The target is an IrrE N-terminal-like domain-containing protein from Eubacterium sp. An3, possibly a single domain of it: MDKRIVKYIKKRSAQWGIPFPEDTEQRLVDIERSFSQKNIHIKFVFDSYNGNILNACAGFFQSSPIRVYQEWAAYLILRGDNADVKNAFLCTIGHELTHQEGKDISPFRHFLNIRFIAWVNEIHADFGAEDKMLEQSRSRLITAMQFKRSQKKKDRDSCTHPSWKRRIHYAESFEIFDEKLIRQIAKDTRCKDKKIIQKVVNYYTK

The starting binder is a nanobody: QVQLQESGGGLVQAGGSLRLSCAASGSISRYPRMGWYRQAPGKQREFVAISGAFDTDYAGSVKGRFTISRDNAKNTVYLQMNSLEPEDTAVYYCNVRLNRRRYWGQGTQVTVSA

Folding the sequences together gives this model.
Amino acid sequence: MDKRIVKYIKKRSAQWGIPFPEDTEQRLVDIERSFSQKNIHIKFVFDSYNGNILNACAGFFQSSPIRVYQEWAAYLILRGDNADVKNAFLCTIGHELTHQEGKDISPFRHFLNIRFIAWVNEIHADFGAEDKMLEQSRSRLITAMQFKRSQKKKDRDSCTHPSWKRRIHYAESFEIFDEKLIRQIAKDTRCKDKKIIQKVVNYYTK
Amino acid sequence: QVQLQESGGGLVQAGGSLRLSCAASGSISRYPRMGWYRQAPGKQREFVAISGAFDTDYAGSVKGRFTISRDNAKNTVYLQMNSLEPEDTAVYYCNVRLNRRRYWGQGTQVTVSA
């Protein structure tokens, strides 16, 4: 277990006024193991750039573990009994599993339309997280998004991700991930390349 | 789109066991929500069991007797049915829910004789 994660959790323990568990490293290992028993591979990793917010990242290969960063580790250790934390984490893992299983279109191969393709991949993964839940799955997805949005100081669109406000709007406004949603994302990202839009539509709606 | 094929149905005496199988087009790891439903003659199709990515659930009438499982190596979802009763007689359907759409197999007949 990376010692920087344990140090980060100890800092959050002090900030939140929640006692630091002496067996923190073992609890993190036990979480990794519990998912491995379900054939879901996660790994707690430290990332000074992306890991100070609730974030996780799918690996490049389907066999690679989903990287779960230190802010999530802190929430799971210190606030893991909270139902909203549990729900948001499961939705986050479901989102990352969809990236791995859905074989995202690489934005690298379509450099002129990076924002459009990246946003489609993210929204597809959001809707895929819904498919991993047994019941009340749209409500759980939206609640998870609202929880993660509430943890950010600033919620903005980026080249690689829509804002949480926008992701929530897609989940509220579109019943399924389909051509209509993909074309709305093209409009929102100002992509006017009709060939790429149709290729993305064909890829995801087959 | 999604193609499902059930197998393993048949005739069995009360108290017996059967194992139903469901094969899906592509890898079953693509279908994190797969389940089983059943329909007896003259009745509505009813929920039996479902396997999600993180958990499973069962109808109360089959809990403890039926077990849903997955075998990624064989690309198959199973329903192990133990302690079968005549009331379990039905056509059993494999189901995938993906993108809020439901996909169904053709069904396999299970008949439990008294």

The site comprises target helix residues, including F35, L90, I93, L97, E101, H124, F127 and E130 to K132, and loop residues, including N39, I40, M133, L134, Q136 and E175 to F177. Numbering is sequential along each chain and follows no antibody scheme. All structures and binding effects described here are computational predictions, not laboratory measurements. The starting nanobody is the first lead.

## Variant 1

Substituting F to I at position 54 and L to V at position 98 gives a large predicted loss. In CDR2, F54 rests against target F35, I40, L90, I93, K132 and M133, whereas L98 in CDR3 only grazes target D131. The variant has no reliable pose, so its contacts cannot be interpreted.

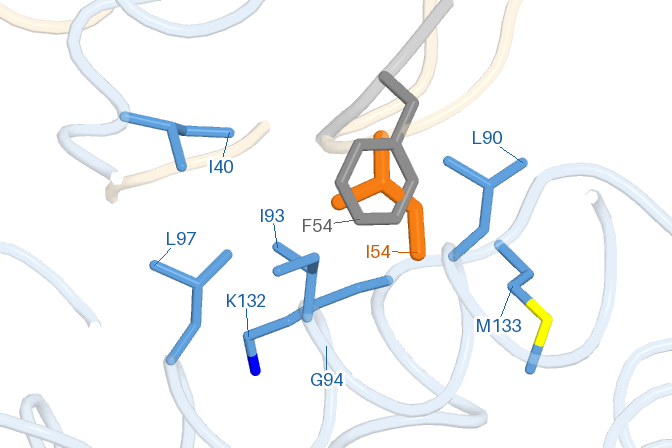
F to I at position 54 near target I40, L90, I93 and M133, with the old side chain gray, the new one orange and target residues blue. The close-ups each come from a single predicted structure, whose polar contacts are dashed; the description keeps to bonds found in a majority of the models.

## Variant 2

F to I at position 54, now with L to Y at position 98, also underperforms badly in silico. Again the model cannot place the binder with confidence. The shared substitution suggests that isoleucine cannot fill this hydrophobic pocket as the ring does, although it is never tested alone.

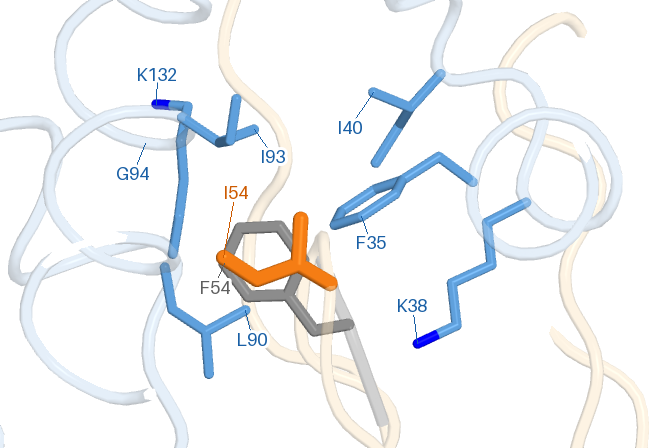
F to I at position 54, with target F35, I40, L90 and I93.

## Variant 3

R to H at position 97 leaves predicted binding about the same. This CDR3 residue trades a marginal contact with target S137 for one with D131. Binder R100 loses its salt bridge to target E175 at no evident cost.

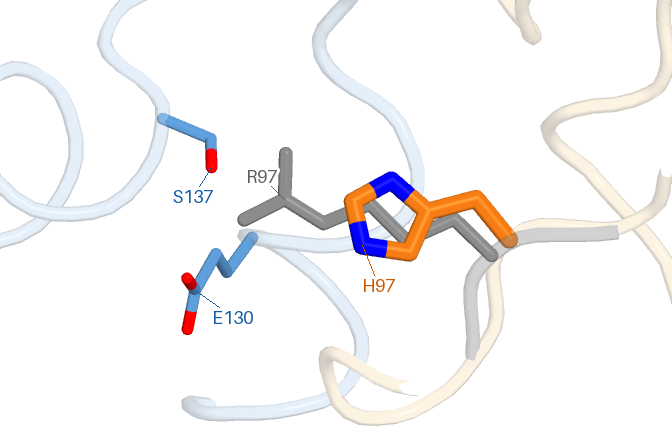
R to H at position 97, with target E130 and S137.

## Variant 4

S to L at position 29 with R to Y at position 100 is neutral in silico. Either residue at CDR1 position 29 only brushes target E101. Binder Y100 gives up salt bridges to target E130 and E175, but hydrogen bonds to E130 and removes a positive charge beside target R138. These effects may offset each other.

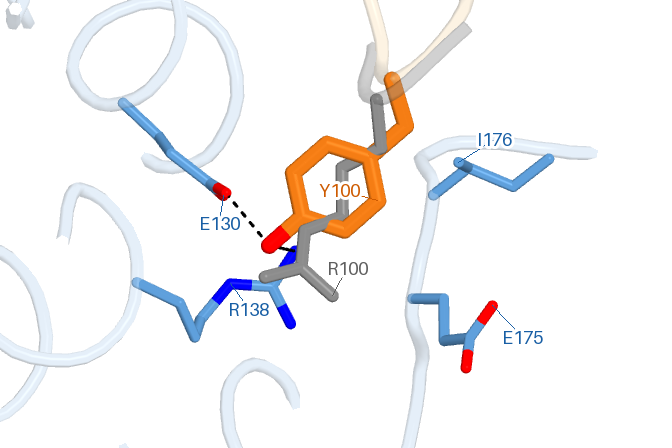
R to Y at position 100, with target E130, R138, E175 and I176.

## Variant 5

A to E at position 53 is predicted to impair binding. Binder A53 lies against target K132. The glutamate keeps that contact and reaches target L97, but brings a negative charge close to target E101. Repulsion probably outweighs the added packing.

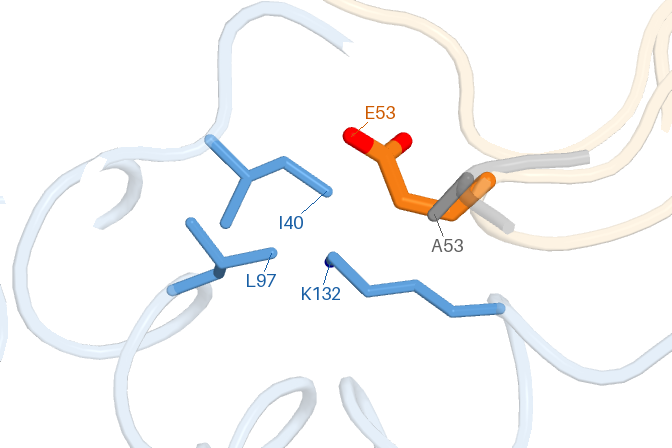
A to E at position 53, with target I40, L97 and K132.

## Variant 6

N to F at position 99 is predicted to improve binding. In CDR3, N99 contacts target I176 and hydrogen bonds to the F177 backbone. The phenylalanine instead lies against target H124, F127 and G128, while retaining a backbone hydrogen bond to D131. Covering this helical surface with a ring is the likely benefit, and CDR1 gains contacts with target Q62 and E101 as well. This variant becomes the current lead.

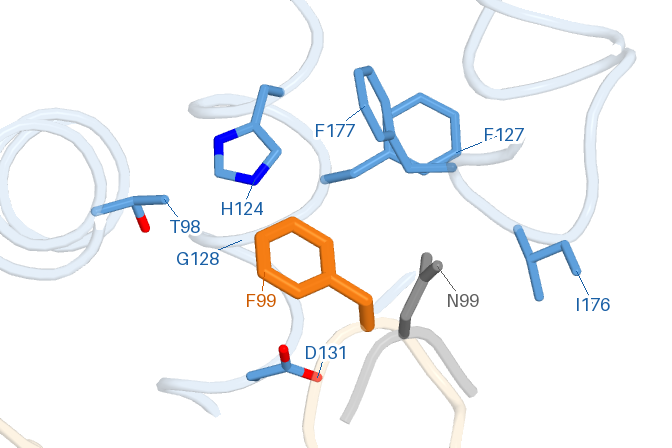
N to F at position 99, with target H124, F127, G128, I176 and F177.

## Variant 7

Combining S to P at position 29 with G to V at position 52 yields a predicted gain. Binder P29 replaces hydrogen bonds to target Q62 and E101 with packing against E101, and may stiffen CDR1. In CDR2, V52 covers target K132, M133 and L134, where glycine offers almost no contact. Binder Y31 also gains contacts with target N39 and I40. The individual effects are unresolved, and both substitutions enter the current lead.

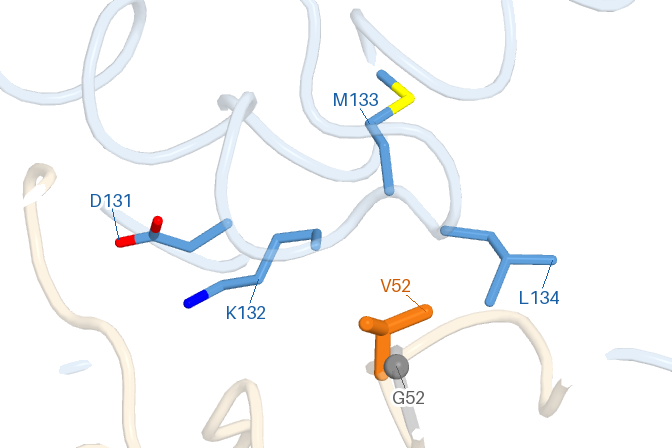
G to V at position 52, with target K132, M133 and L134.

## Variant 8

With P to S at position 29 and V to A at position 52, the binder is predicted to bind worse. Its S29 hydrogen bonds to target E101 and K132, but the smaller A52 no longer packs against K132. Binder Y31 also loses its backbone hydrogen bonds to both residues. Either substitution could be responsible.

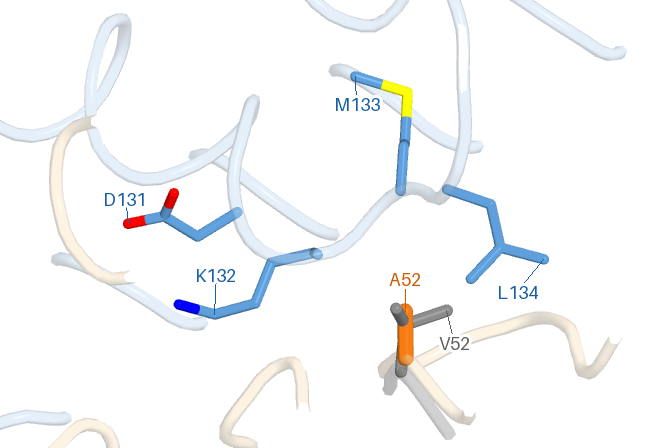
V to A at position 52, with target K132, M133 and L134.

## Variant 9

P to L at position 29 with V to G at position 52 underperforms the current lead in silico. Binder L29 makes no stable contact, and G52 only skims target K132 and L134. The result fits a preference for proline and valine here, without separating their contributions.

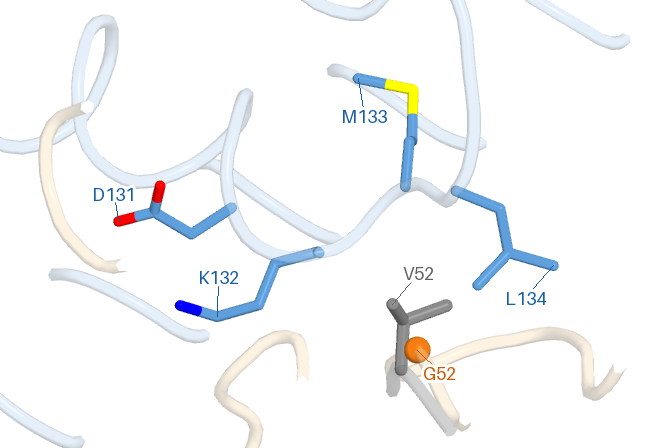
V to G at position 52, with target K132, M133 and L134.

## Variant 10

R to L at position 97 has no appreciable predicted effect. In the current lead, R97 hydrogen bonds to target Q136, whereas leucine makes only glancing contact with Q136 and D131. That hydrogen bond therefore appears dispensable.

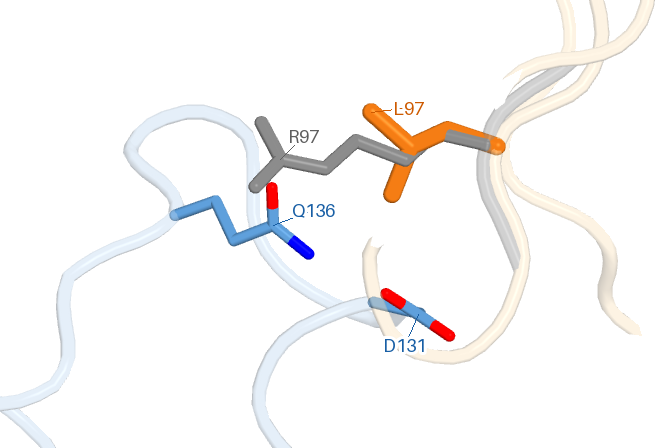
R to L at position 97, with target D131 and Q136.

## Variant 11

P to A at position 32 and F to N at position 99 together give a predicted loss. Neither residue at position 32 engages the target much. Binder N99 returns to target I176 and F177, leaving H124, F127 and G128. Given variant 6, removal of the ring is the likelier cause.

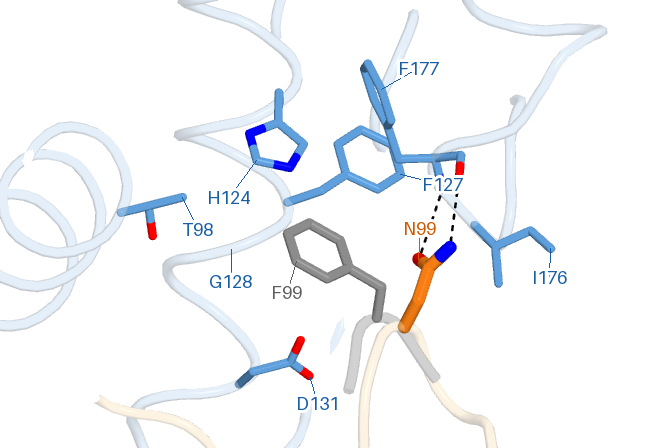
F to N at position 99, with target H124, F127, G128, I176 and F177.

## Variant 12

Y to V at position 31 with R to Q at position 101 is predicted to diminish binding. Binder Y31 packs against target I40, L97 and K132 and hydrogen bonds to the N39 backbone. Valine keeps only the backbone hydrogen bonds to target E101 and K132. Binder position 101 has no persistent contact before or after, which points to the missing ring.

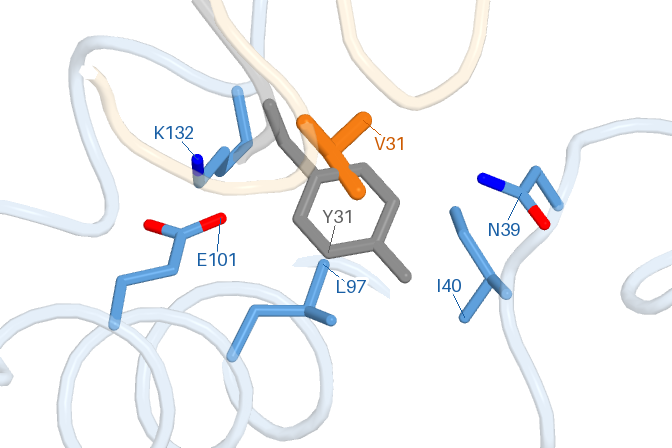
Y to V at position 31, with target N39, I40, L97 and K132.

## Variant 13

Predicted binding is essentially unchanged by T to I at position 56. Both side chains sit at the fringe of target L134, so the extra hydrophobic surface probably finds little to cover.

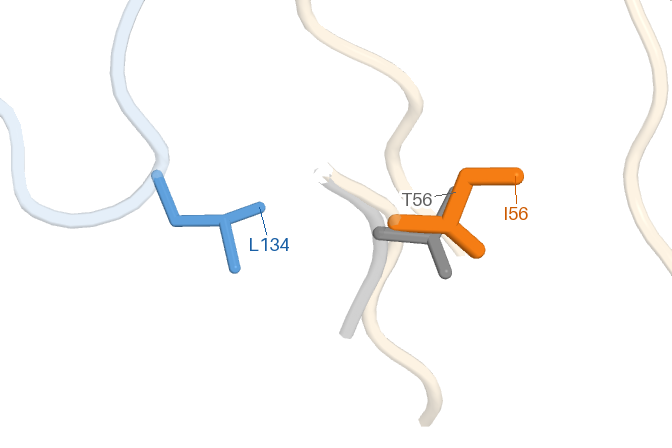
T to I at position 56, with target L134.

## Variant 14

D to E at position 55 with F to T at position 99 produces a large predicted loss. Binder E55 adds a salt bridge to target R140 and a hydrogen bond to the L134 backbone. Binder T99 hydrogen bonds to target D131 but no longer covers H124, F127 and G128. The new polar contacts apparently cannot replace the ring, although E55 is not assessed alone.

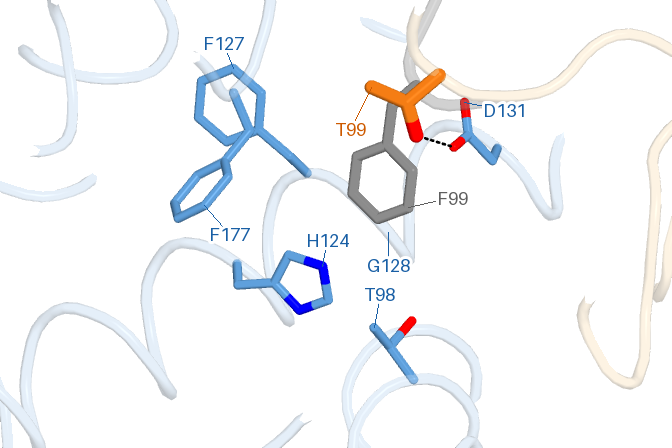
F to T at position 99, with target H124, F127, G128 and D131.

## Variant 15

Y to N at position 31 with R to V at position 33 is predicted to bind far worse. Binder N31 hydrogen bonds to target E101 but loses the tyrosine's contacts with N39, I40 and L97. Binder R33 hydrogen bonds to target Q136 and the backbones of M133 and L134, whereas valine retains only packing against D131. Both CDR1 substitutions plausibly contribute.

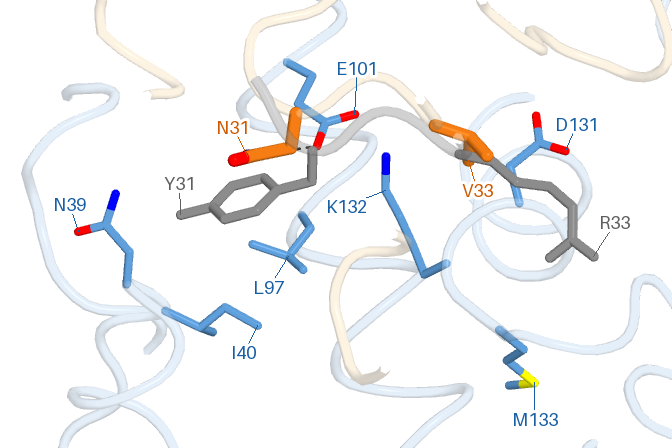
Y to N at position 31 and R to V at position 33, with target I40, L97, E101, D131 and M133.

## Variant 16

Y to H at position 31 with R to K at position 97 matches the current lead in silico. Histidine preserves the hydrogen bond to the target N39 backbone and the packing against I40, L97 and K132, while lysine keeps the bond to target Q136. Alongside variants 12 and 15, this suggests that position 31 needs a ring capable of hydrogen bonding.

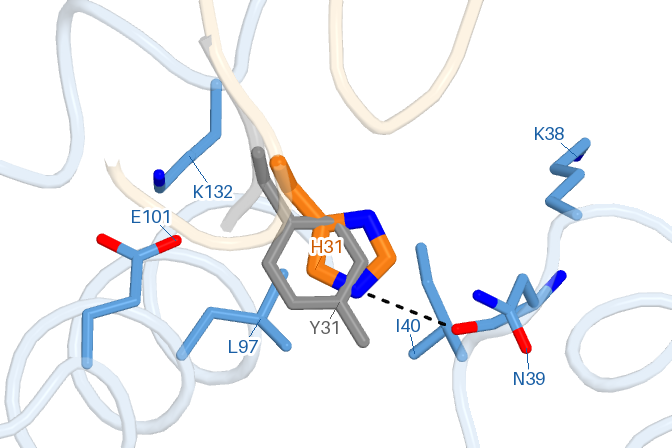
Y to H at position 31, with target N39, I40, L97 and K132.

## Variant 17

F to G at position 99 is predicted to diminish binding sharply. Glycine leaves target H124, F127 and G128 uncovered and scarcely reaches D131, and binder R100 loses its salt bridge to target E130. This single substitution confirms the position's importance in the model, with added loop flexibility possibly compounding the lost packing.

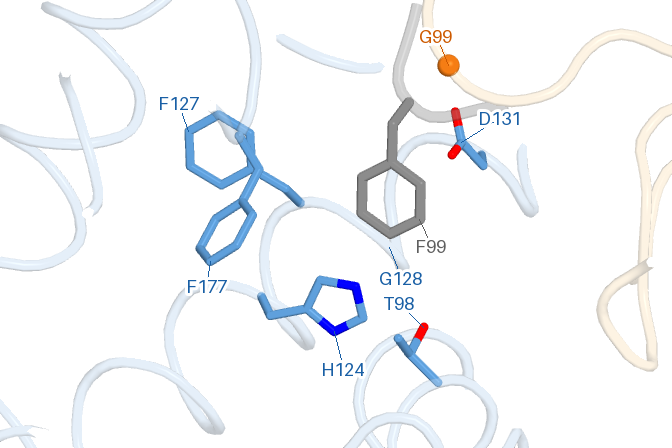
F to G at position 99, with target H124, F127, G128 and D131.

## Variant 18

D to G at position 55 with R to E at position 97 outperforms the current lead in silico. Binder G55 has less contact with target L134 than aspartate does, and E97 gives up the hydrogen bond to target Q136, against which binder R100 now packs. These contacts do not explain the gain, and neither substitution is isolated. Both are carried forward.

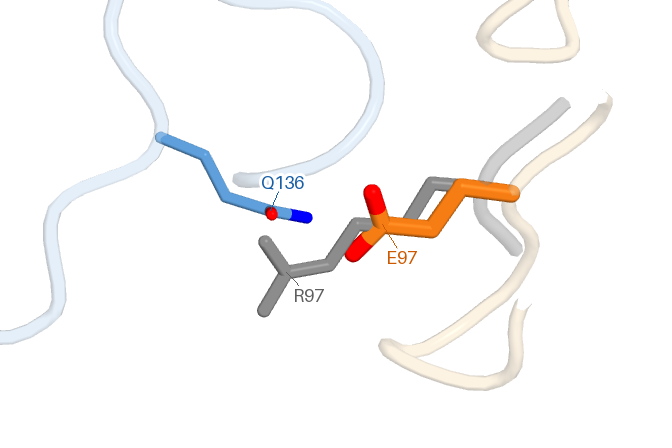
R to E at position 97, with target Q136.

## Final design

Variant 18 is the best design overall, with a confidently modelled interface and a large predicted gain over the start. It carries S to P at position 29, G to V at position 52, D to G at position 55, R to E at position 97 and N to F at position 99.

Its sequence is: QVQLQESGGGLVQAGGSLRLSCAASGSIPRYPRMGWYRQAPGKQREFVAISVAFGTDYAGSVKGRFTISRDNAKNTVYLQMNSLEPEDTAVYYCNVELFRRRYWGQGTQVTVSA

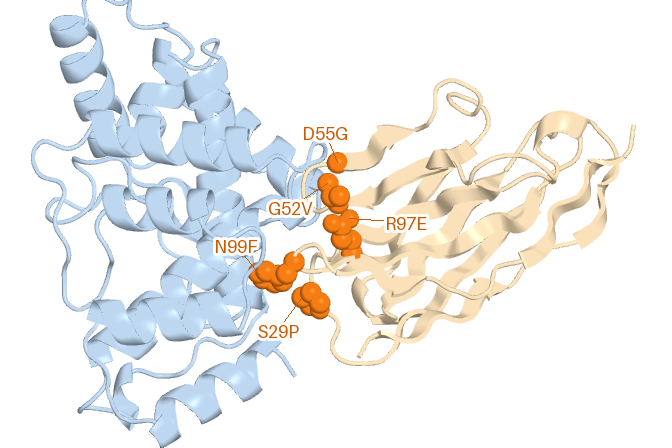
The final complex, with the target pale blue, the binder pale orange and side chains that differ from the start as orange spheres.

The predictions favor a binder with three rings at the interface. Phenylalanine at position 99, the best supported, covers target H124, F127 and G128. Phenylalanine at position 54 fills the pocket around target F35, I40, L90 and I93. Tyrosine or histidine at position 31 reaches target L97 and the N39 backbone.

Around these, the predictions favor valine at position 52 against target K132 to L134, paired with proline at position 29, and probably arginine at position 33 for hydrogen bonds to the target backbone. Positions 56, 97 and 100 appear more tolerant, and G55 and E97 are favored as a pair for reasons that remain unclear. The predictions argue against replacing the rings with smaller side chains, even when new polar contacts form, and against an acidic residue at position 53 beside target E101.